# Editing a minibinder against a periplasmic heavy metal sensor

The starting design is a helical, 85-residue minibinder that meets its target, a periplasmic heavy metal sensor from Conchiformibius, mainly through helices 4 and 5 and the loop between them. All structures here are models, and every effect on binding is computed from them rather than measured.

Target sequence: MFQFVKFGAGWVLAACCAAWTAPATAFDIRPNCDIRTLGLSSSQHDKLHQRRQQYKDQLRQIQTQARQSKDTPLRQLLQKSAFDRSQALRIAQERYADDIQMTVAELNFYHDLFQMLDKSQQETWLAKCTRDFSARETTG

Starting binder: LVERFERILERLKKASGHEEEVKENYEEEAGEYLEENPELSPRQKALVLYKALRRIFNLVPDEDDDEQFRIFTEMFSLLEKVIEQ

Predicted starting complex, target first:
Amino acid sequence: MFQFVKFGAGWVLAACCAAWTAPATAFDIRPNCDIRTLGLSSSQHDKLHQRRQQYKDQLRQIQTQARQSKDTPLRQLLQKSAFDRSQALRIAQERYADDIQMTVAELNFYHDLFQMLDKSQQETWLAKCTRDFSARETTG
Amino acid sequence: LVERFERILERLKKASGHEEEVKENYEEEAGEYLEENPELSPRQKALVLYKALRRIFNLVPDEDDDEQFRIFTEMFSLLEKVIEQ
């Protein structure tokens, strides 16, 4: 009993340590996926060009609005005797707000791209253009 | 790393015909930050560049242009090698 428990515990601990290898920080969607290999129809091609233009306009609008002043004072947070998590969250949200909005716009673009594809194209796109970090073996 | 990335980016600017758009997005997403933070590790710099490149890739390429896609592939490959070390 003790020898099996020792062996099992050692194996579990070693597996847990291996799971902490640093994951890639890239998005789940590979951005350099050549959608031309999906065999887009002329109609799909036209829709893609329109959607990319709409996406460009959306990003330009977000970037223009993000140039407005942001005021949450770091000094005020640091001078408090206790850490104010709510204020820290507001500072972080304000600092990353345009990145968040642009990321949502990017995901909307990928969603709309996916929805213009037929079922076979969708399956191919998922296979070529996404990566599953949980299934990736790390060699490091 | 940053210098090599920027040399390849110049090729992209010429190939795309959208030189100003590429320049503005690069400076806003990465260029200014990297200038202000030279002490970042190579991996940290690669992650910053990757975010910028992703934005440029979604804005710029002509879907019918093989040269642009080859250049993007080269740039992403460069960064992924550094990130995955």
């Amino acid at each position: 009993m003790f020898q099996f428990v020792k062996f099992g515990a050692g194996w579990v601990l070693a597996a847990c340590c291996a799971a902490w290898t640093a994951p890639a920080t890239a998005f789940d969607i590979r951005p350099n996926c050549d959608i031309r290999t999906l065999g887009l129809s002329s109609s799909q091609h036209d829709k893609l060009h329109q959607r990319r233009q709409q996406y460009k306009d959306q990003l330009r609008q977000i970037q223009t609005q993000a140039r407005q002043s942001k005021d949450t004072p770091l000094r005020q947070l640091l001078q408090k005797s206790a850490f104010d998590r709510s204020q820290a969250l507001r500072i972080a949200q304000e600092r990353y707000a345009d990145d968040i909005q642009m990321t949502v716009a990017e995901l909307n673009f990928y969603h709309d791209l996916f929805q213009m594809l037929d079922k076979s194209q969708q399956e191919t796109w998922l296979a070529k253009c996404t990566r599953d970090f949980s299934a990736r073996e790390t060699t490091g | 790393l940053v210098e090599r990335f920027e040399r390849i980016l110049e090729r992209l600017k010429k190939a795309s015909g959208h030189e100003e758009e590429v320049k503005e997005n690069y400076e806003e997403e990465a260029g200014e930050y990297l200038e202000e933070n030279p002490e970042l590790s190579p991996r940290q710099k690669a992650l910053v560049l990757y975010k910028a490149l992703r934005r440029i890739f979604n804005l710029v390429p002509d879907e019918d242009d093989d040269e642009q896609f080859r250049i993007f592939t080269e740039m992403f490959s460069l960064l992924e090698k550094v990130i995955e070390q």

The binder's Phe57, Phe69 and Phe76 cover a target loop running from Pro31 to Asp34, while its Leu59 rests against the target's own Leu59. Salt bridges surround these contacts, linking binder Glu63, Asp66 and Glu80 to target Arg52, Arg36 and Arg131, and binder Lys51 and Arg54 to target Asp99 and Glu106.

Each round edits the binder and compares the variant with the parent, the best design so far.

## Round 1: R43S+D64N

Q: Is R43S+D64N predicted to weaken or strengthen association with the target?

A: Weaken it. Binder Arg43, in helix 4, has no lasting contact to lose, while loop residue Asp64 hydrogen-bonds to target His45. Asparagine keeps the shape but drops the charge, which may matter. The variant cannot be placed reliably, so the cause stays open.

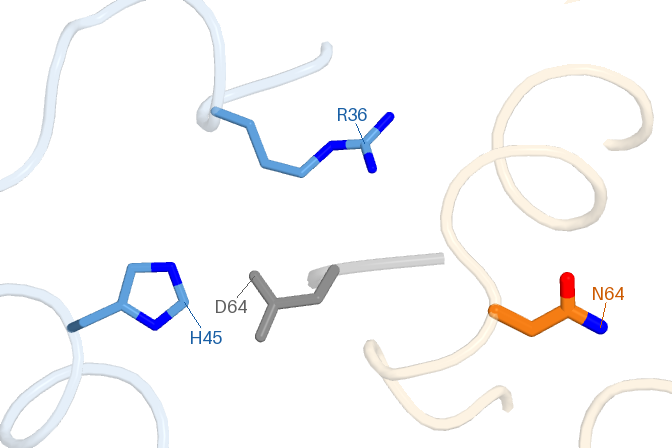
D64N overlaid on the parent's pose near target Arg36 and His45, with the old side chain gray, the new one orange and target residues blue. The close-ups each come from a single predicted structure, whose polar contacts are dashed; the description keeps to bonds found in a majority of the models.

## Round 2: L59F+E63L

Q: How would L59F+E63L change the modelled interaction?

A: It would weaken it greatly, leaving no dependable pose. In the parent, Glu63 pairs with target Arg52, lies against Leu48 and hydrogen-bonds to Arg36 through its backbone. Leucine cannot make that salt bridge, and phenylalanine may also fit poorly at the end of helix 4, where binder and target leucines meet.

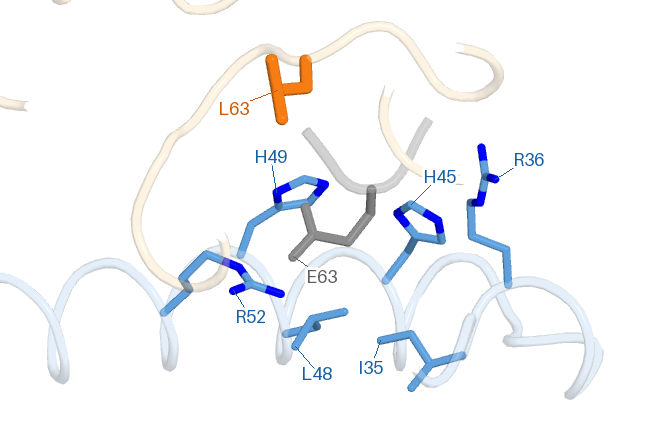
E63L overlaid on the parent's pose, with target Arg36, Leu48 and Arg52.

## Round 3: R43L+E63W

Q: If the parent acquires R43L+E63W, which way does predicted binding move?

A: Sharply downward, most likely, and the binder's placement becomes uncertain. Since its Arg43 holds no regular target contact, suspicion falls on position 63, where a bulky neutral ring replaces the partner of target Arg52.

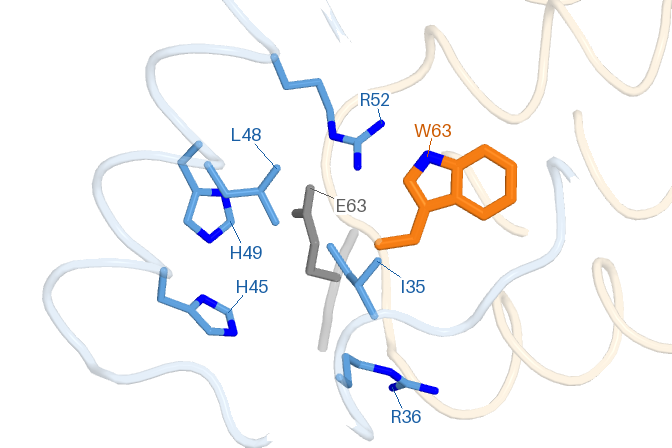
E63W overlaid on the parent's pose, with target Leu48, His49 and Arg52.

## Round 4: D65Y+D66R

Q: Is D65Y+D66R positive, negative or null for predicted affinity?

A: Strongly negative, most likely. Binder Asp65 only grazes target Arg36, but Asp66, at the start of helix 5, forms a salt bridge with it. The edits remove both acids and put a positive charge beside that arginine. Repulsion is plausible, though no trustworthy pose emerges to show it.

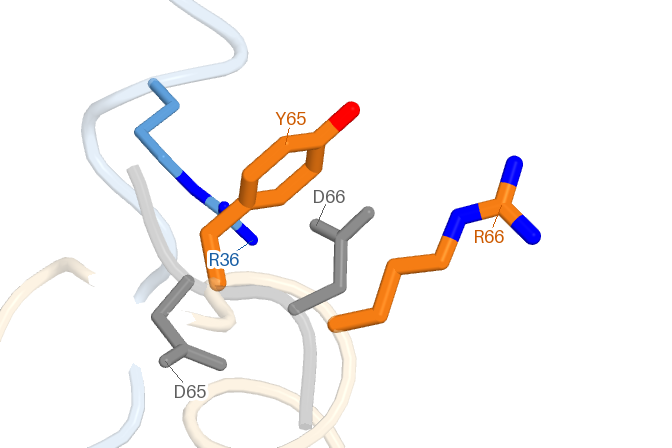
D65Y+D66R overlaid on the parent's pose beside target Arg36.

## Round 5: F57Y+F69Y

Q: Would you expect F57Y+F69Y to help the binder engage?

A: No, it should hinder engagement. Binder Phe57 lies against target Pro31 and Asn32, and Phe69 against Asp34 and Arg36. Each gains a hydroxyl, which can be costly to bury without a partner. With the variant's position unresolved, neither edit can be singled out.

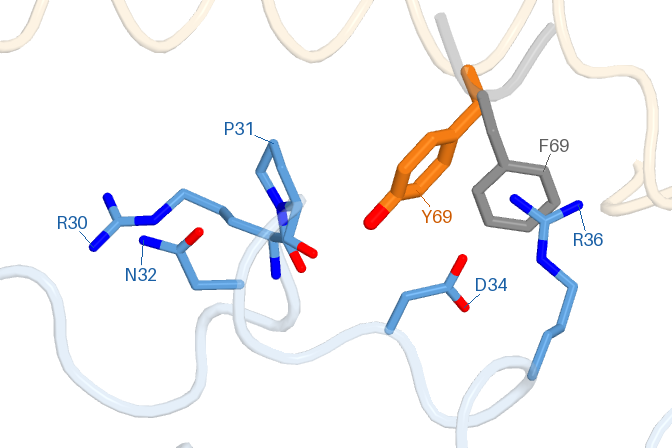
F69Y with target Asn32, Asp34 and Arg36.

## Round 6: E63D+E80Q

Q: Does E63D+E80Q weaken or strengthen the computed association?

A: It weakens it severely, and no convincing pose remains. Aspartate keeps the charge at binder position 63 but may fall short of target Arg52. In helix 5, glutamine keeps the length of Glu80 but lacks the charge that pairs with target Arg131.

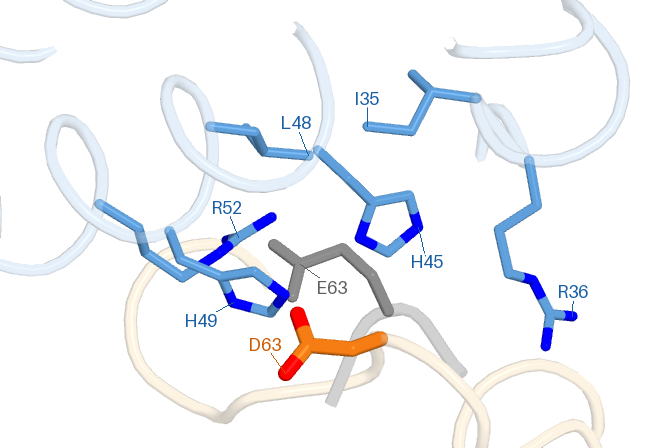
E63D overlaid on the parent's pose, with target Arg36, Leu48 and Arg52.

## Round 7: P61F+D64E

Q: How would P61F+D64E alter the predicted interaction?

A: It would strengthen it greatly, and this variant becomes the parent. Binder Pro61 only brushes target Arg52, whereas Phe61 lies against it and makes a backbone hydrogen bond to target Lys56. Aromatic rings suit arginine, and replacing proline frees a backbone NH. Binder Glu64 keeps the bond to target His45 and adds packing there. The binder also repositions, so credit cannot be divided.

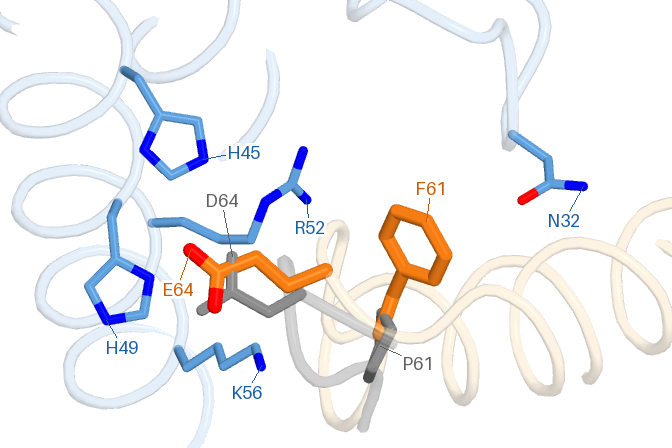
P61F+D64E with the old binder overlaid on the new pose, near target His45, Arg52 and Lys56.

## Round 8: F61D+F69A

Q: With F61D+F69A, which way does modelled binding move?

A: Downward, most likely. Binder Asp61 keeps the backbone bond to target Lys56 but loses the packing against Arg52. Binder Ala69 just skims target Asn32, where the ring covered Asn32 and Asp34. The binder moves, and its Glu64 releases target His45. Lost aromatic surface is a reasonable explanation.

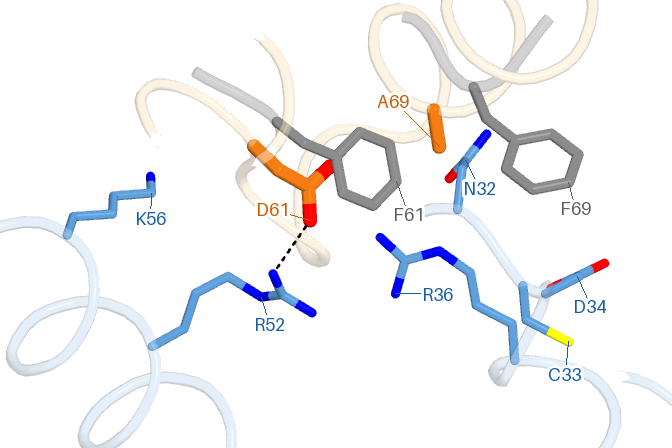
F61D+F69A with target Asn32, Asp34, Arg52 and Lys56.

## Round 9: L59Y+F76L

Q: Does L59Y+F76L rate as positive, negative or null for computed affinity?

A: Heavily negative, most likely, with no reliable placement. In the parent, binder Leu59 nestles against target Leu59 and Gln63, its backbone bonded to Arg60. Binder Phe76 covers target Pro31 and Asn32. Tyrosine may crowd the first site, while leucine may underfill the second.

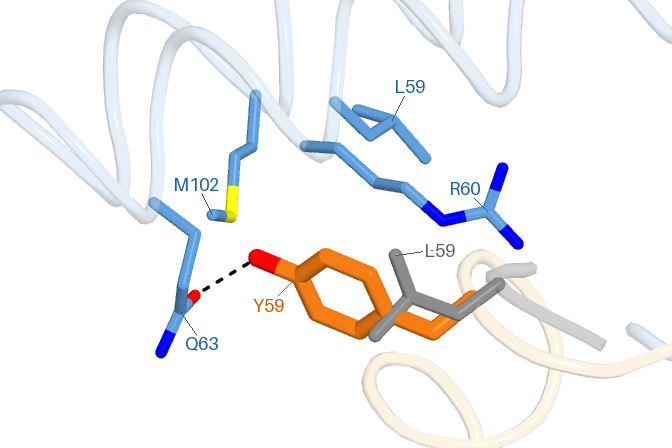
L59Y with target Leu59, Arg60 and Gln63.

## Round 10: E21D+L59G

Q: Should E21D+L59G help the binder engage its target?

A: No, it should hinder engagement badly, and the model finds no clear pose. Shortening Glu21 in helix 2 could strain its salt bridge with target Arg60. Glycine removes the binder side chain that meets target Leu59 and Gln63, and may loosen the helix.

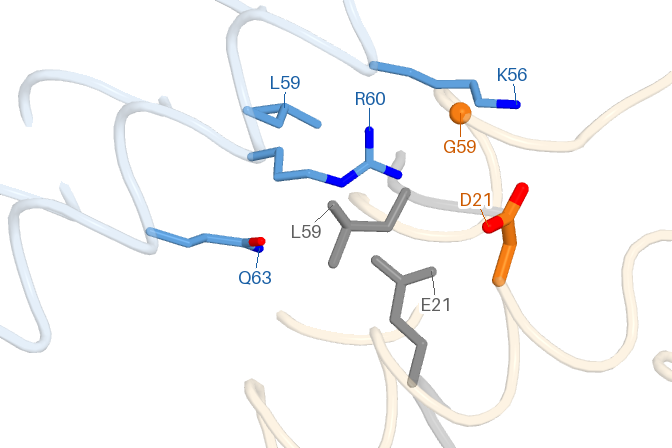
E21D+L59G with target Leu59, Arg60 and Gln63.

## Round 11: E36D+F72E

Q: Is E36D+F72E expected to weaken or strengthen association?

A: Weaken it. Binder position 36, in helix 3, loses a glancing contact with target Lys6, and position 72 trades one with Asn32 for one with Arg30. The binder resettles: its Arg55 gains target Asp98 and its Phe69 gains Arg36, but its Arg54, Phe57 and Asn58 lose contacts with target Ile29, Pro31 and Tyr55. Phe72 may help support the binding face.

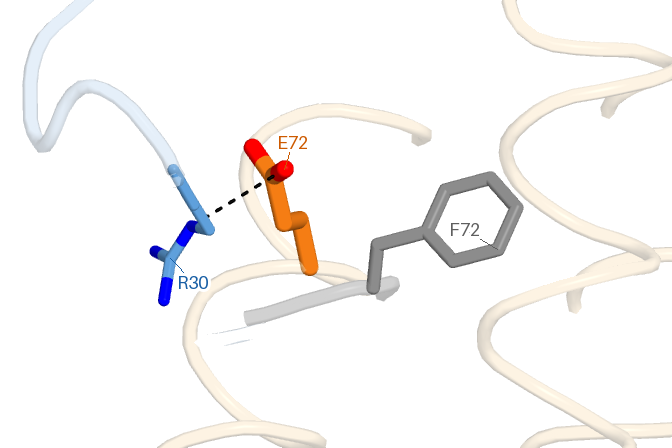
F72E with the old binder overlaid on the new pose, near target Arg30.

## Round 12: V60E+F72T

Q: What would V60E+F72T do to the modelled interaction?

A: It would weaken it drastically, leaving the pose in doubt. Binder Val60 and Phe72 make only light contact with target Lys56 and Asn32, so direct contacts explain little. Making both positions polar may disturb the binder's own packing.

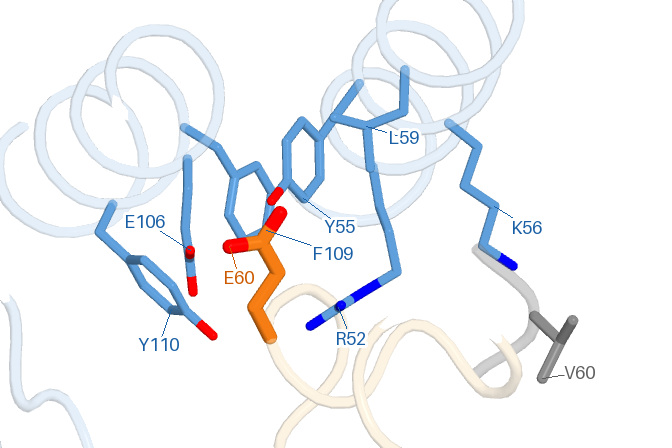
V60E overlaid on the parent's pose, with target Arg52, Tyr55 and Lys56.

## Round 13: R4E+E64D

Q: If the parent takes on R4E+E64D, where does predicted binding go?

A: Upward, most likely, making this the new parent. Binder position 4, in helix 1, stays clear of the target. The restored Asp64 gives up packing against target His45 but keeps the hydrogen bond. Elsewhere, binder Arg55 gains a salt bridge to target Asp98, and Glu63 regains its backbone bond to target Arg36. Neither edit is isolated, but the result suggests that Phe61 drove the gain in round 7.

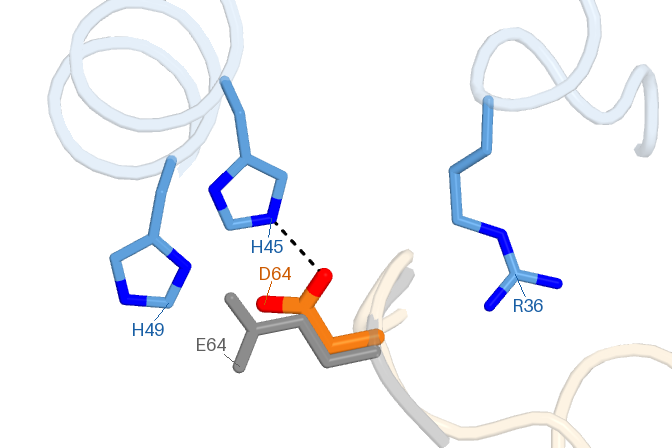
E64D with target Arg36, His45 and His49.

## Round 14: E24R+K81E

Q: Is E24R+K81E positive, negative or null for expected affinity?

A: Null, most likely, so the parent stays. Neither original residue holds onto the target, nor does the new Glu81. In helix 2, Arg24 leans against target Arg67, adding contact but bringing like charges together. Binder Arg54 gains packing with target Glu106, while binder Glu29 nears the like-charged Asp99 and Arg55 loses Asp98. These effects may cancel.

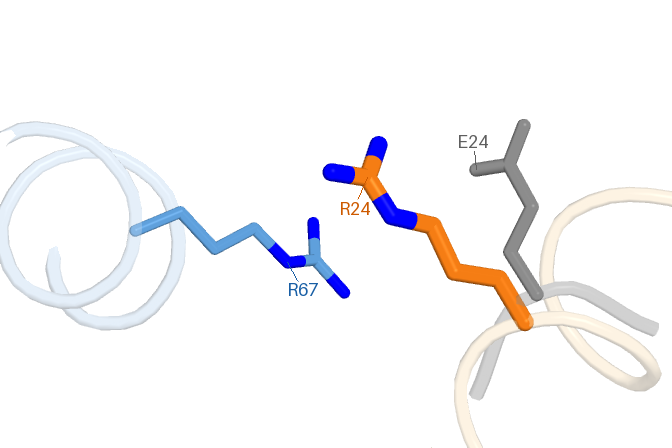
E24R beside target Arg67.

## Round 15: Y50I+E80K

Q: Would you expect Y50I+E80K to aid engagement?

A: No, it should hinder it. Binder Tyr50, in helix 4, skims target Asp28, Pro31 and Arg131, whereas isoleucine skims Ala22. Lys80 forfeits the salt bridge to target Arg131, as a charge reversal would suggest. The binder slides and finds new packing around target Thr25 to Ile29, but its Arg54 and Arg55 lose their bridges to Asp28 and Asp98.

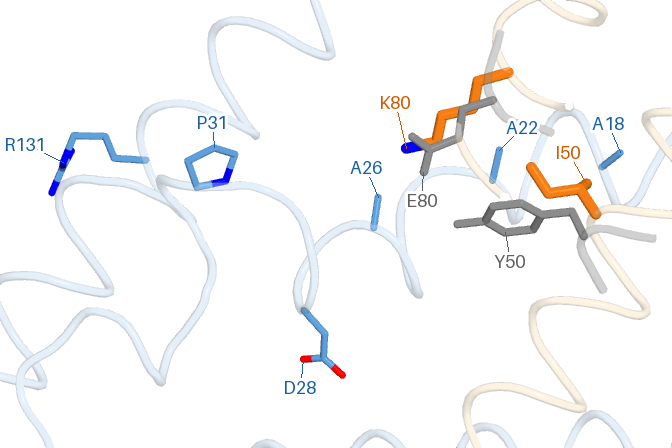
Y50I+E80K with target Ala22, Asp28, Pro31 and Arg131.

## Round 16: V48M+L59E

Q: Does V48M+L59E weaken or strengthen the predicted association?

A: It weakens it greatly. Binder Met48 loses valine's faint contact with target Trp11. Binder Glu59 still meets target Leu59 and bonds to Arg60 through its backbone, but no longer rests against Gln63. Binder Arg55 also loses target Asp98, and Glu63 leaves Leu48. A charge beside the target's leucine is a plausible liability.

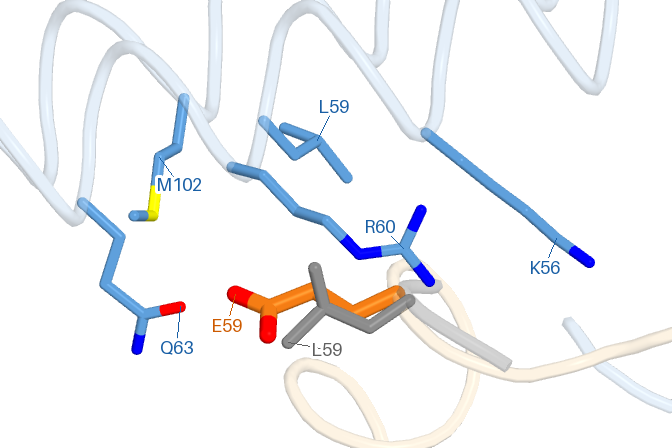
L59E with target Leu59, Arg60 and Gln63.

## Round 17: N58Y+T73D

Q: How would N58Y+T73D change the computed interaction?

A: It would weaken it severely, despite new contacts. Binder Tyr58, in helix 4, trades asparagine's hydrogen bond to target Tyr55 for bonds and packing with Glu106 and Tyr110, while still touching Tyr55. Position 73 stays marginal, near target Asn32 and now Arg30. Binder Arg54 gains target Pro31 but loses Asp28, and Glu63 loses its bond to target Arg36. The contacts do not fully explain so large a drop.

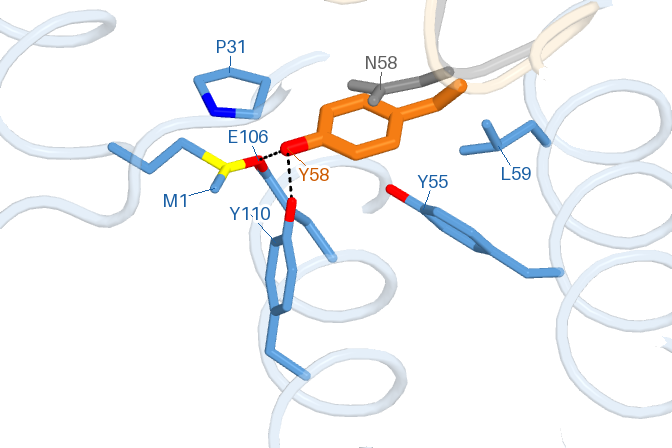
N58Y with target Tyr55, Glu106 and Tyr110.

## Round 18: R54T+E80L

Q: Given R54T+E80L, which way would predicted binding move?

A: Steeply downward, most likely, with no credible pose. From helix 4, binder Arg54 bridges target Asp28 and Glu106 and hydrogen-bonds to the Ile29 backbone. Threonine has neither the reach nor the charge for that, and leucine cannot replace the salt bridge from Glu80 to target Arg131.

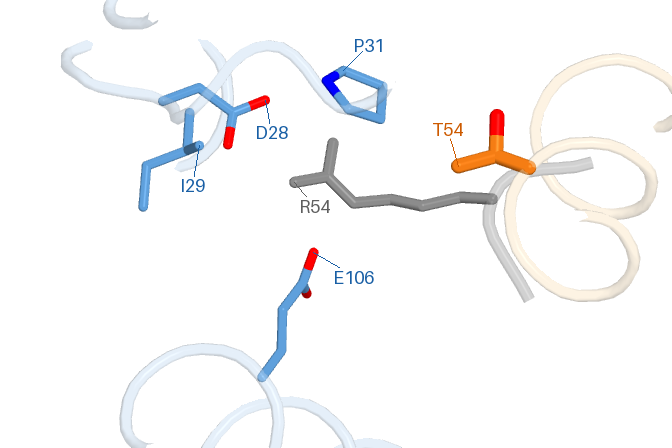
R54T overlaid on the parent's pose, with target Asp28, Ile29 and Glu106.

## The final design

The best design comes from round 13 and differs from the start by R4E+P61F, position 64 having returned to aspartate. It is predicted to bind far better than the starting design, and its interface is modelled with confidence.

Final binder: LVEEFERILERLKKASGHEEEVKENYEEEAGEYLEENPELSPRQKALVLYKALRRIFNLVFDEDDDEQFRIFTEMFSLLEKVIEQ

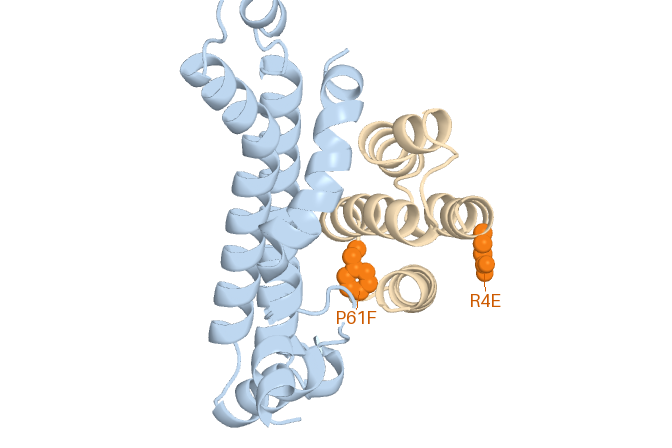
The final complex, with the target pale blue, the binder pale orange and side chains that differ from the start as orange spheres.

## What this target wants

Because the edits come in pairs, lessons about single positions are inferences. The predictions favor an aromatic ring at binder position 61 against target Arg52, leucine at 59 against the target's Leu59 and Gln63, and phenylalanines at 57, 69 and 76 over the target loop from Pro31 to Asp34.

Around that packing, they favor matched charges. Binder Glu21, Glu28, Glu63, Asp66 and Glu80 meet target Arg60, Arg67, Arg52, Arg36 and Arg131, respectively. Binder Lys51, Arg54 and Arg55 serve the target's acidic Asp28, Asp98, Asp99 and Glu106. Compact polar residues, binder Asn58 and Asp64, suit target Tyr55 and His45.

The predictions discourage neutralizing, shortening or reversing the charged partners, swapping binder Leu59 for an aromatic, an acid or glycine, and making its Phe72 polar, even though that ring hardly meets the target. They also give little reason to chase new contacts at the expense of established ones.